# Reading an antibody interface on a bacterial dehydratase

A glutamate projects from a helix of this bacterial dehydratase, and an antibody loop cradles it with backbone hydrogen bonds. Around it lies a largely acidic surface, interrupted by nonpolar patches and arginines. Every structure and change in binding described here comes from a computational prediction, not from an experiment.

Target sequence: MTPRGIEVVEIGQTATYARTVTEADVDLFAELSGDDHPQHVDEAYSRGTRFGERIAHGALLVAYMSASSTRWVQRWLTGRTSQSTVSYGYDRVRFIRPVRFGDTVEVTHAVDEIDAGADRFVAAVTVTNQDGIVVAAARHVMKFV

Starting antibody Fv: VH: QVQLQESGPGLVAPSQSLSITCTVSGFSLIEHKVNWVRQPPGKGLEWLGMIKLLGTTNYNSALKSRLSISKDNSKSQVFLKMNSLHTDDTARYYCARLSTKSPSYWGQGTTLTVSS VL: DIVLTQSPASLSASVGETVTITCRASGNINGVLAWYQQKQGKSPQLLVYSASKLADGVPSRFSGSGSGTQYSLKINSLQPEDFGSYYCQHDSRYSATFGGGTKLEIK

Computed backbone of the complex, before any changes:
Amino acid sequence: MTPRGIEVVEIGQTATYARTVTEADVDLFAELSGDDHPQHVDEAYSRGTRFGERIAHGALLVAYMSASSTRWVQRWLTGRTSQSTVSYGYDRVRFIRPVRFGDTVEVTHAVDEIDAGADRFVAAVTVTNQDGIVVAAARHVMKFV
Amino acid sequence: QVQLQESGPGLVAPSQSLSITCTVSGFSLIEHKVNWVRQPPGKGLEWLGMIKLLGTTNYNSALKSRLSISKDNSKSQVFLKMNSLHTDDTARYYCARLSTKSPSYWGQGTTLTVSS
Amino acid sequence: DIVLTQSPASLSASVGETVTITCRASGNINGVLAWYQQKQGKSPQLLVYSASKLADGVPSRFSGSGSGTQYSLKINSLQPEDFGSYYCQHDSRYSATFGGGTKLEIK
Repeated sequence: MTPRGIEVVEIGQTATYARTVTEADVDLFAELSGDDHPQHVDEAYSRGTRFGERIAHGALLVAYMSASSTRWVQRWLTGRTSQSTVSYGYDRVRFIRPVRFGDTVEVTHAVDEIDAGADRFVAAVTVTNQDGIVVAAARHVMKFV
Repeated sequence: QVQLQESGPGLVAPSQSLSITCTVSGFSLIEHKVNWVRQPPGKGLEWLGMIKLLGTTNYNSALKSRLSISKDNSKSQVFLKMNSLHTDDTARYYCARLSTKSPSYWGQGTTLTVSS
Repeated sequence: DIVLTQSPASLSASVGETVTITCRASGNINGVLAWYQQKQGKSPQLLVYSASKLADGVPSRFSGSGSGTQYSLKINSLQPEDFGSYYCQHDSRYSATFGGGTKLEIK
């Protein structure tokens, strides 16, 4: 008798993903997504804003949150259950501080809620920079299918 | 070491098409955009267009109908094609990695003569 | 689109003089401007980027300045090797633009 996938999930199970954000990354994301707002892509405009330079998209950080959830699945589910998970979404996404070229961000994806009856669990997702400062946060809802 | 080098036909008749290859080294075409610039004899620099990291392009609006820029990332090559050549298209053609926040790099250029 | 107006179009000066070349942008470019030197028969060579930062290997007698729409390249104590053409350049995600050039003749 194989246990349900939700029974493998425990509070505190954590995975991380780190990325040094480059000008090329932001240029690629703008080209890929179509999000070419001048604060991300226009040096002249950005120098005139309170940021003083181009900054990464908040949405790029959400893409990194998605990458961290893949590492979480690999670390905690692969080889331990035959069930798959899907993302049910990200709740309460907040962009707290700007991310600049050369910043290294680390995403921490840590389970902090489990609803076994619904086959769902929630991870606290926190993005910190190289100085340990939180730059973004969300709550990732995942479900076994 | 960043390098760019242009290779083209040298001489082409009017109404024909130009094809120039830029071979790059020392950087990846998914990290930097590449621009094409030309210079008619005795005249200034004229921007022709660019190709960005994922292959989208922008062109000088006066020349847009005749220009096509493409690339092959795996071969580190950028291609300029120009149709319907006139004698006014006689110029030195450059590929360049232009930047205003960091150093720019230029090829040596290749001369195109359009003559009947 | 940004248009760069460069002046003068040509300039004659003696070795040892100080010269200034100007570049006016049609809109605020906030220091997003480069200067190039081009000697006859050669490709352009970067002198200044970000309006005021010297490229590696460029002698300190070159300096760039300006803000907003008005920019200058200054050459102190002009040397024989400084003759040639000078161009200002602005670029964005969508285009690049060059000034019309300044031909510097040493005499």

Numbering runs sequentially along each chain. Antibody residues carry the prefix VH or VL, and unprefixed residues belong to the target. Each round is compared with the parent sequence, the best design so far.

## The central patch and the Glu31 helix

Round 1 puts tryptophan in place of VL Arg93, which is predicted to improve binding. In CDR-L3, the arginine rests against Val41 alone, whereas the tryptophan also covers Asp27, Ala30, Glu31 and Asp36. VH Lys52 gains contact with Glu31 too. The broad, flat ring probably fits this patch better than a flexible charged chain, despite the surrounding acids. This variant becomes the parent sequence.

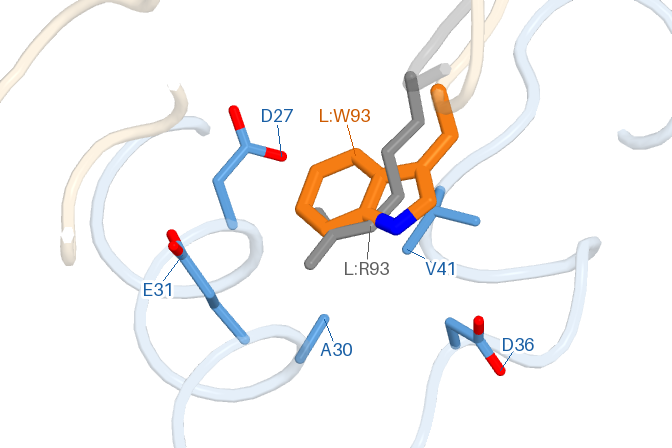
Tryptophan (orange) in place of VL Arg93 (gray), with target residues Asp27, Ala30, Glu31, Asp36 and Val41 in blue. Dashes in these pictures mark polar contacts in a single prediction; some don't hold up in repeat predictions, and the text doesn't count them.

Round 2 tries valine in place of both VH Leu53 and VH Leu54, and threonine in place of VL Val32. The variant is predicted to bind far worse. In the parent sequence, these CDR-H2 leucines lie along the helix from Ala24 to Leu32, their backbones bonded to Glu31, while VL Val32 meets Glu43, Ala44 and Arg47. The variant cannot be placed reliably on the target, so lost nonpolar contact is only a plausible explanation.

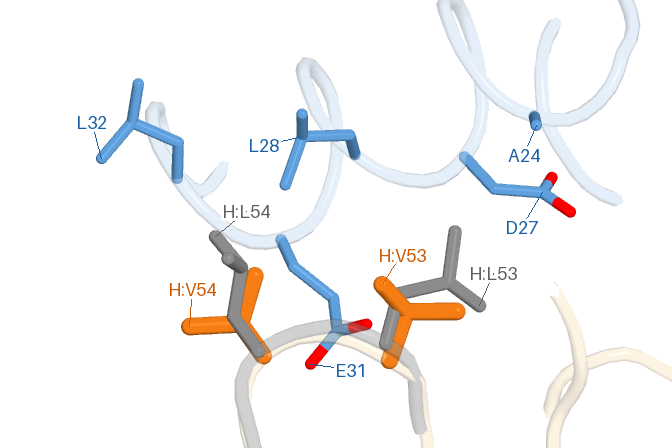
Valines in place of VH Leu53 and VH Leu54, with Ala24, Asp27, Leu28, Glu31 and Leu32.

Round 3 brings tyrosine in place of VH Ile30, tryptophan in place of VH Leu53 and asparagine in place of VH Lys101. Together they are expected to hurt badly. VH position 30 stays peripheral, and the tryptophan keeps the backbone bond to Glu31 but loses Ala24. In CDR-H3, asparagine hydrogen-bonds to Arg47, giving up the lysine's salt bridge to Glu23 and its contact with Glu43. The losses in either loop could be responsible.

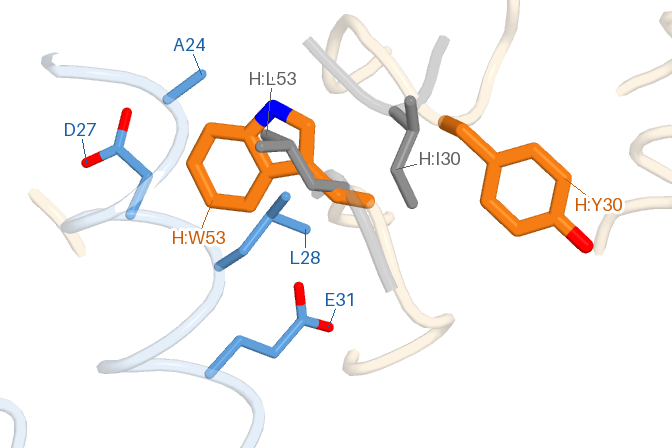
Tryptophan in place of VH Leu53 and tyrosine in place of VH Ile30, with Ala24, Asp27, Leu28 and Glu31.

## Between Glu43 and Leu28

Round 4 combines lysine in place of VH Glu31, arginine in place of VH Asn58 and aspartate in place of VH Thr100. This set is predicted to bind better. The lysine, in CDR-H1, settles against Ala24, which the glutamate only grazes, while VH position 58 still makes no lasting contact. Unlike the threonine, the aspartate reaches Glu43, but it sits near the like charges of that residue and Glu23. VL Tyr94 trades its hydrogen bond to Asp36 for contact with Asp42.

The charge reversal at VH position 31 may suit the acidic surface, though the contacts do not clearly explain the gain. All three edits carry forward.

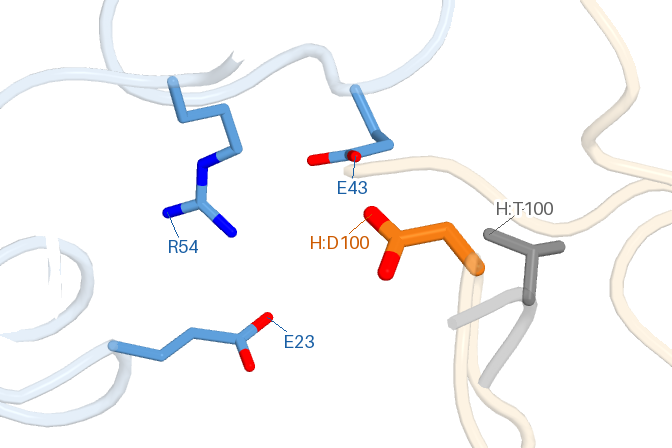
Aspartate in place of VH Thr100, with Glu23, Glu43 and Arg54.

Round 5 puts tyrosine in place of VH Lys101, glutamine in place of VL Gly31 and isoleucine in place of VL Trp93. These edits are predicted to impair binding severely. Tyrosine hydrogen-bonds to Glu23 and touches Glu43, but cannot reproduce the lysine's salt bridges to them. Isoleucine retains only Val41 from the tryptophan's footprint. A backbone bond from the glutamine to Arg47 apparently cannot offset the lost charge and coverage.

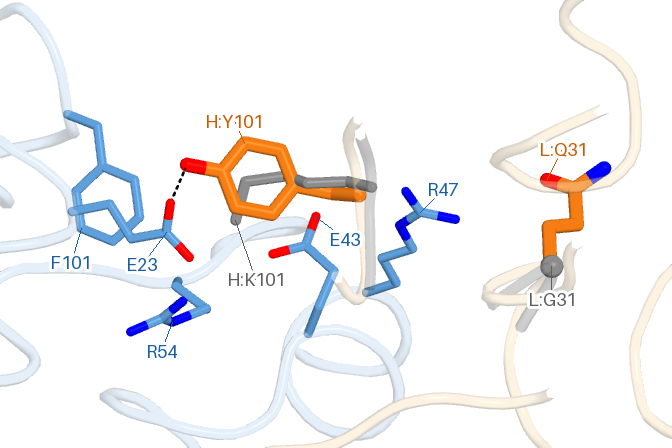
Tyrosine in place of VH Lys101 and glutamine in place of VL Gly31, with Glu23, Glu43 and Arg47.

Round 6 tests valine in place of VH Lys31, histidine in place of VH Leu53 and lysine in place of VH Leu54. The result is predicted to bind much worse. Valine only brushes Ala24, histidine loses Ala24 while gaining a hydrogen bond to Asp27, and the new lysine loses Leu28. The backbone bonds to Glu31 survive, which suggests that they need nonpolar packing alongside them.

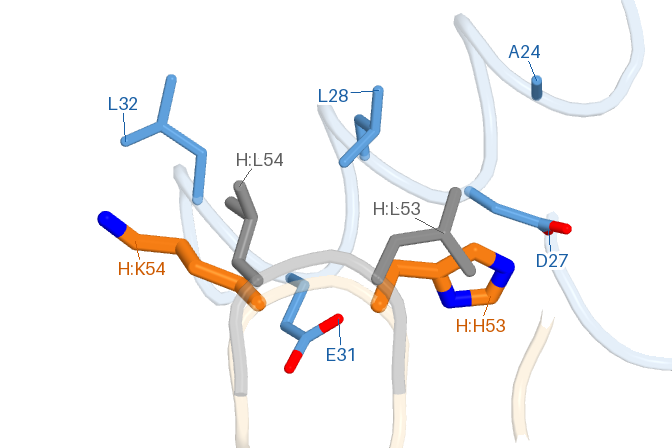
Histidine in place of VH Leu53 and lysine in place of VH Leu54, with Ala24, Asp27, Leu28, Glu31 and Leu32.

## Arg47 and the surrounding rim

Round 7 introduces arginine in place of VL Gly31, tyrosine in place of VL Ser50 and lysine in place of VL Tyr94. The combination is expected to hurt. The new tyrosine, in CDR-L2, gains hydrogen bonds to Glu43 and Arg47, but the arginine brings a like charge close to Arg47. The lysine gives up Asp42, and VL Trp93 slips off Glu31. Repulsion and lost packing may outweigh the added bonds.

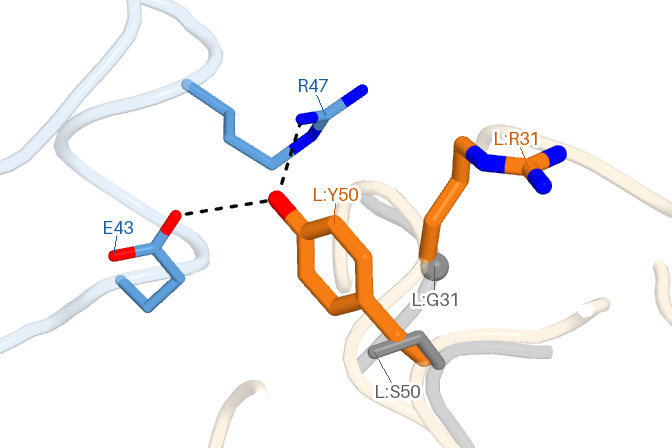
Tyrosine in place of VL Ser50 and arginine in place of VL Gly31, with Glu43 and Arg47.

Round 8, leucine in place of VH Ile30, is predicted to leave binding about the same. Both isomers merely skim Leu28, so their branching probably matters little. The parent sequence stands.

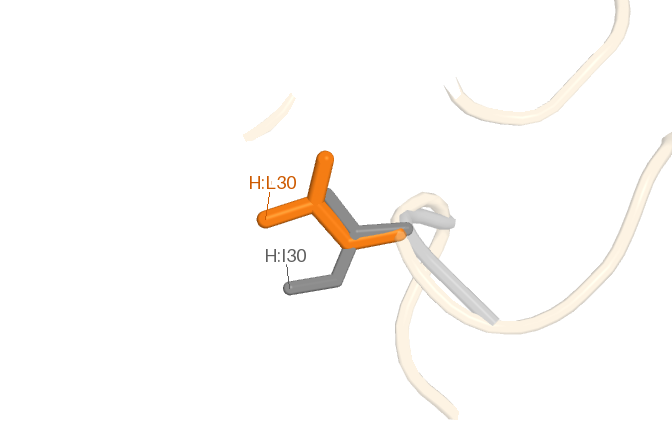
Leucine in place of VH Ile30, with no target residue near enough to draw.

In round 9, valine in place of VL Ala55 is expected to make little difference. Neither side chain keeps contact with the target from this CDR-L2 position, and the edit is not retained.

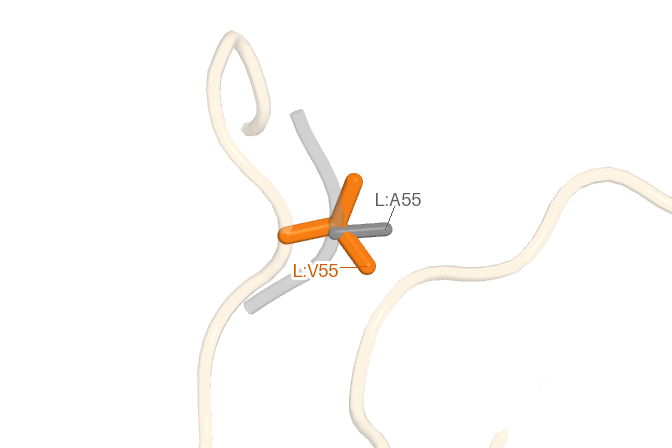
Valine in place of VL Ala55, with no target residue close enough to show.

## The surface facing CDR-L3 and CDR-H3

Round 10 puts asparagine in place of VH Lys52, glutamate in place of VL Asn30 and arginine in place of VL Trp93. This variant is predicted to bind far worse. In the parent sequence, VH Lys52 only grazes Glu31, but VL Asn30 hydrogen-bonds to Ala44 and Arg47, and the tryptophan covers the central patch. No dependable bound arrangement emerges, so disruption of those contacts remains an inference.

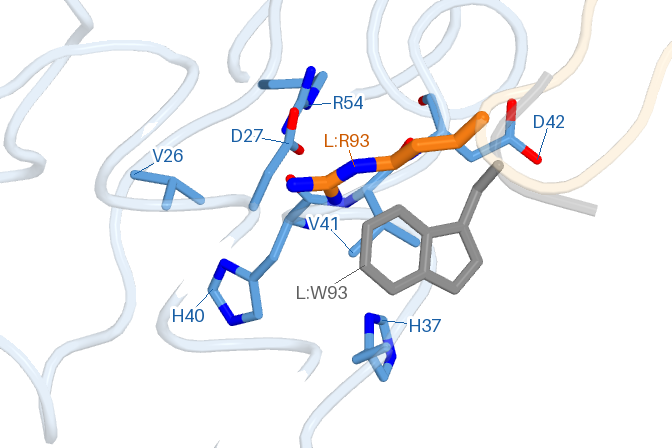
Arginine in place of VL Trp93, overlaid on the parent sequence's pose, with Asp27, His37, His40, Val41 and Arg54.

Round 11 tests arginine in place of VL Trp93 alone, and it is predicted to impair binding greatly. Arginine forms a salt bridge with Asp27 and bonds to the Val41 backbone, yet leaves Ala30, Glu31 and Asp36 and approaches the positive Arg54. VL Tyr94 also loses Asp42. As in round 1, broad coverage seems worth more here than a positive charge.

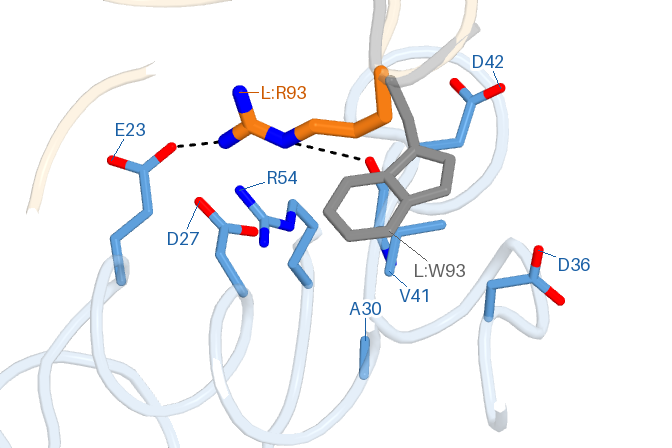
Arginine in place of VL Trp93, with Asp27, Ala30, Asp36, Val41 and Arg54.

Round 12 brings arginine in place of VH Lys101, valine in place of VL Asp91 and threonine in place of VL Ser92. These edits are expected to help. Arginine keeps the salt bridges to Glu23 and Glu43 and adds packing against both and against Phe101. VH Asp100 gains a salt bridge to Arg54 and a bond to the Glu43 backbone, while VL Tyr94 returns from Asp42 to Asp36.

Arginine's wide, flat tip may explain the gain. Neither edited VL position holds a target contact, but they could reshape CDR-L3, and removing an aspartate might ease repulsion. All three edits enter the parent sequence.

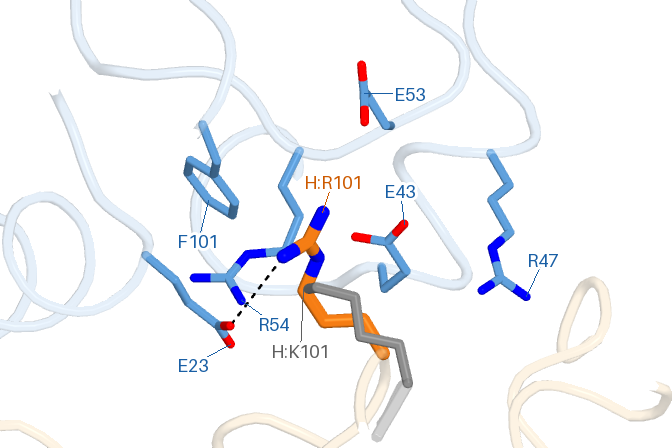
Arginine in place of VH Lys101, with Glu23, Glu43, Arg54 and Phe101.

Round 13 tries threonine in place of VH Asp100, lysine in place of VH Arg101 and arginine in place of VL Trp93. The design is predicted to bind much worse. Threonine loses Glu43 and Arg54, lysine keeps only Glu43, and arginine reaches Asp36, Pro38 and Val41 but leaves the Glu31 helix. Given round 11, removing the tryptophan could account for much of the decline.

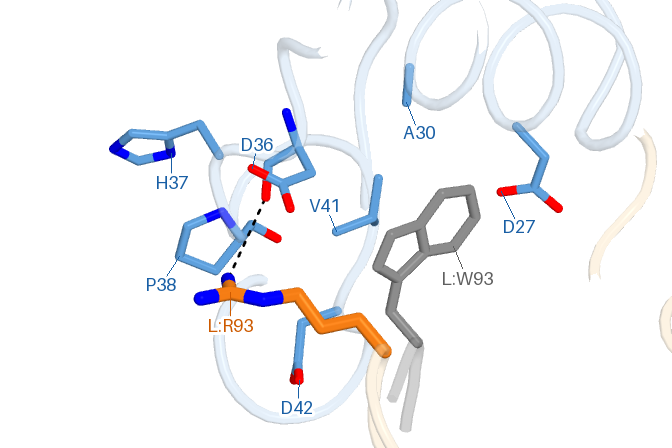
Arginine in place of VL Trp93, with Asp27, Ala30, Asp36, Pro38 and Val41.

Round 14 puts tyrosine in place of both VH Ile30 and VH Lys31, and arginine in place of VH Asp100. This is predicted to impair binding. VH Tyr30 remains marginal, while VH Tyr31 keeps Ala24 and adds Leu28. The arginine forms salt bridges with Glu23 and Asp27, but faces Arg54 with a like charge where aspartate pairs with it. That repulsion may contribute, as may VL Trp93 losing Asp36.

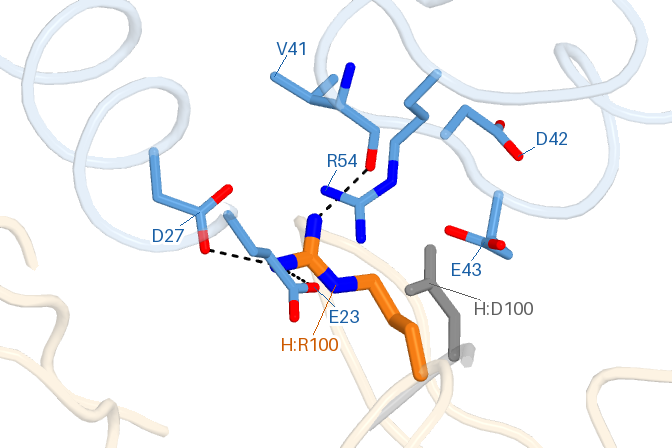
Arginine in place of VH Asp100, with Glu23, Asp27, Val41, Glu43 and Arg54.

## The interface as a whole

The best design comes from round 12 and also carries the edits of rounds 1 and 4. It is predicted to bind far better than the start, with a confidently modelled interface.

Final sequence: VH: QVQLQESGPGLVAPSQSLSITCTVSGFSLIKHKVNWVRQPPGKGLEWLGMIKLLGTTRYNSALKSRLSISKDNSKSQVFLKMNSLHTDDTARYYCARLSDRSPSYWGQGTTLTVSS VL: DIVLTQSPASLSASVGETVTITCRASGNINGVLAWYQQKQGKSPQLLVYSASKLADGVPSRFSGSGSGTQYSLKINSLQPEDFGSYYCQHVTWYSATFGGGTKLEIK

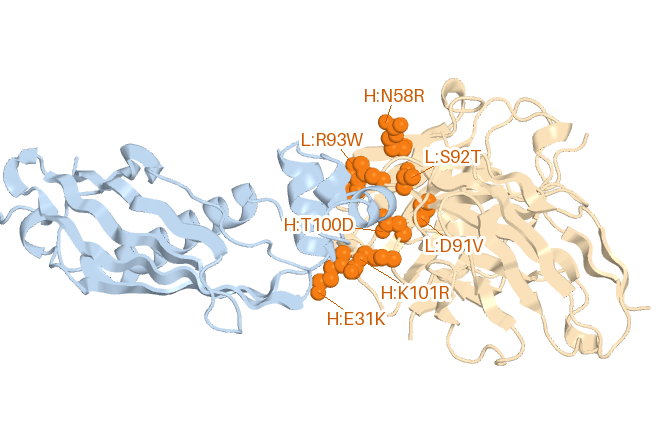
The final complex, with the target pale blue, the antibody pale orange and side chains that differ from the start as orange spheres.

The predictions most clearly favor tryptophan at VL position 93, spanning the patch between Asp27 and Val41. Other preferences rest on combined edits and are less certain. They favor leucines at VH positions 53 and 54, packing along the helix while CDR-H2 bonds to Glu31, and arginine at VH position 101 between Glu23 and Glu43, with VH Asp100 facing Arg54. They also support keeping VH Lys31 against Ala24, VL Tyr94 by Asp36, and the compact, uncharged VL Asn30, VL Gly31 and VL Val32 along Ala44 and Arg47.

The predictions argue against shrinking or charging the nonpolar contacts, neutralizing VH position 101, or adding positive charge beside Arg47 or Arg54 simply because the site is acidic overall.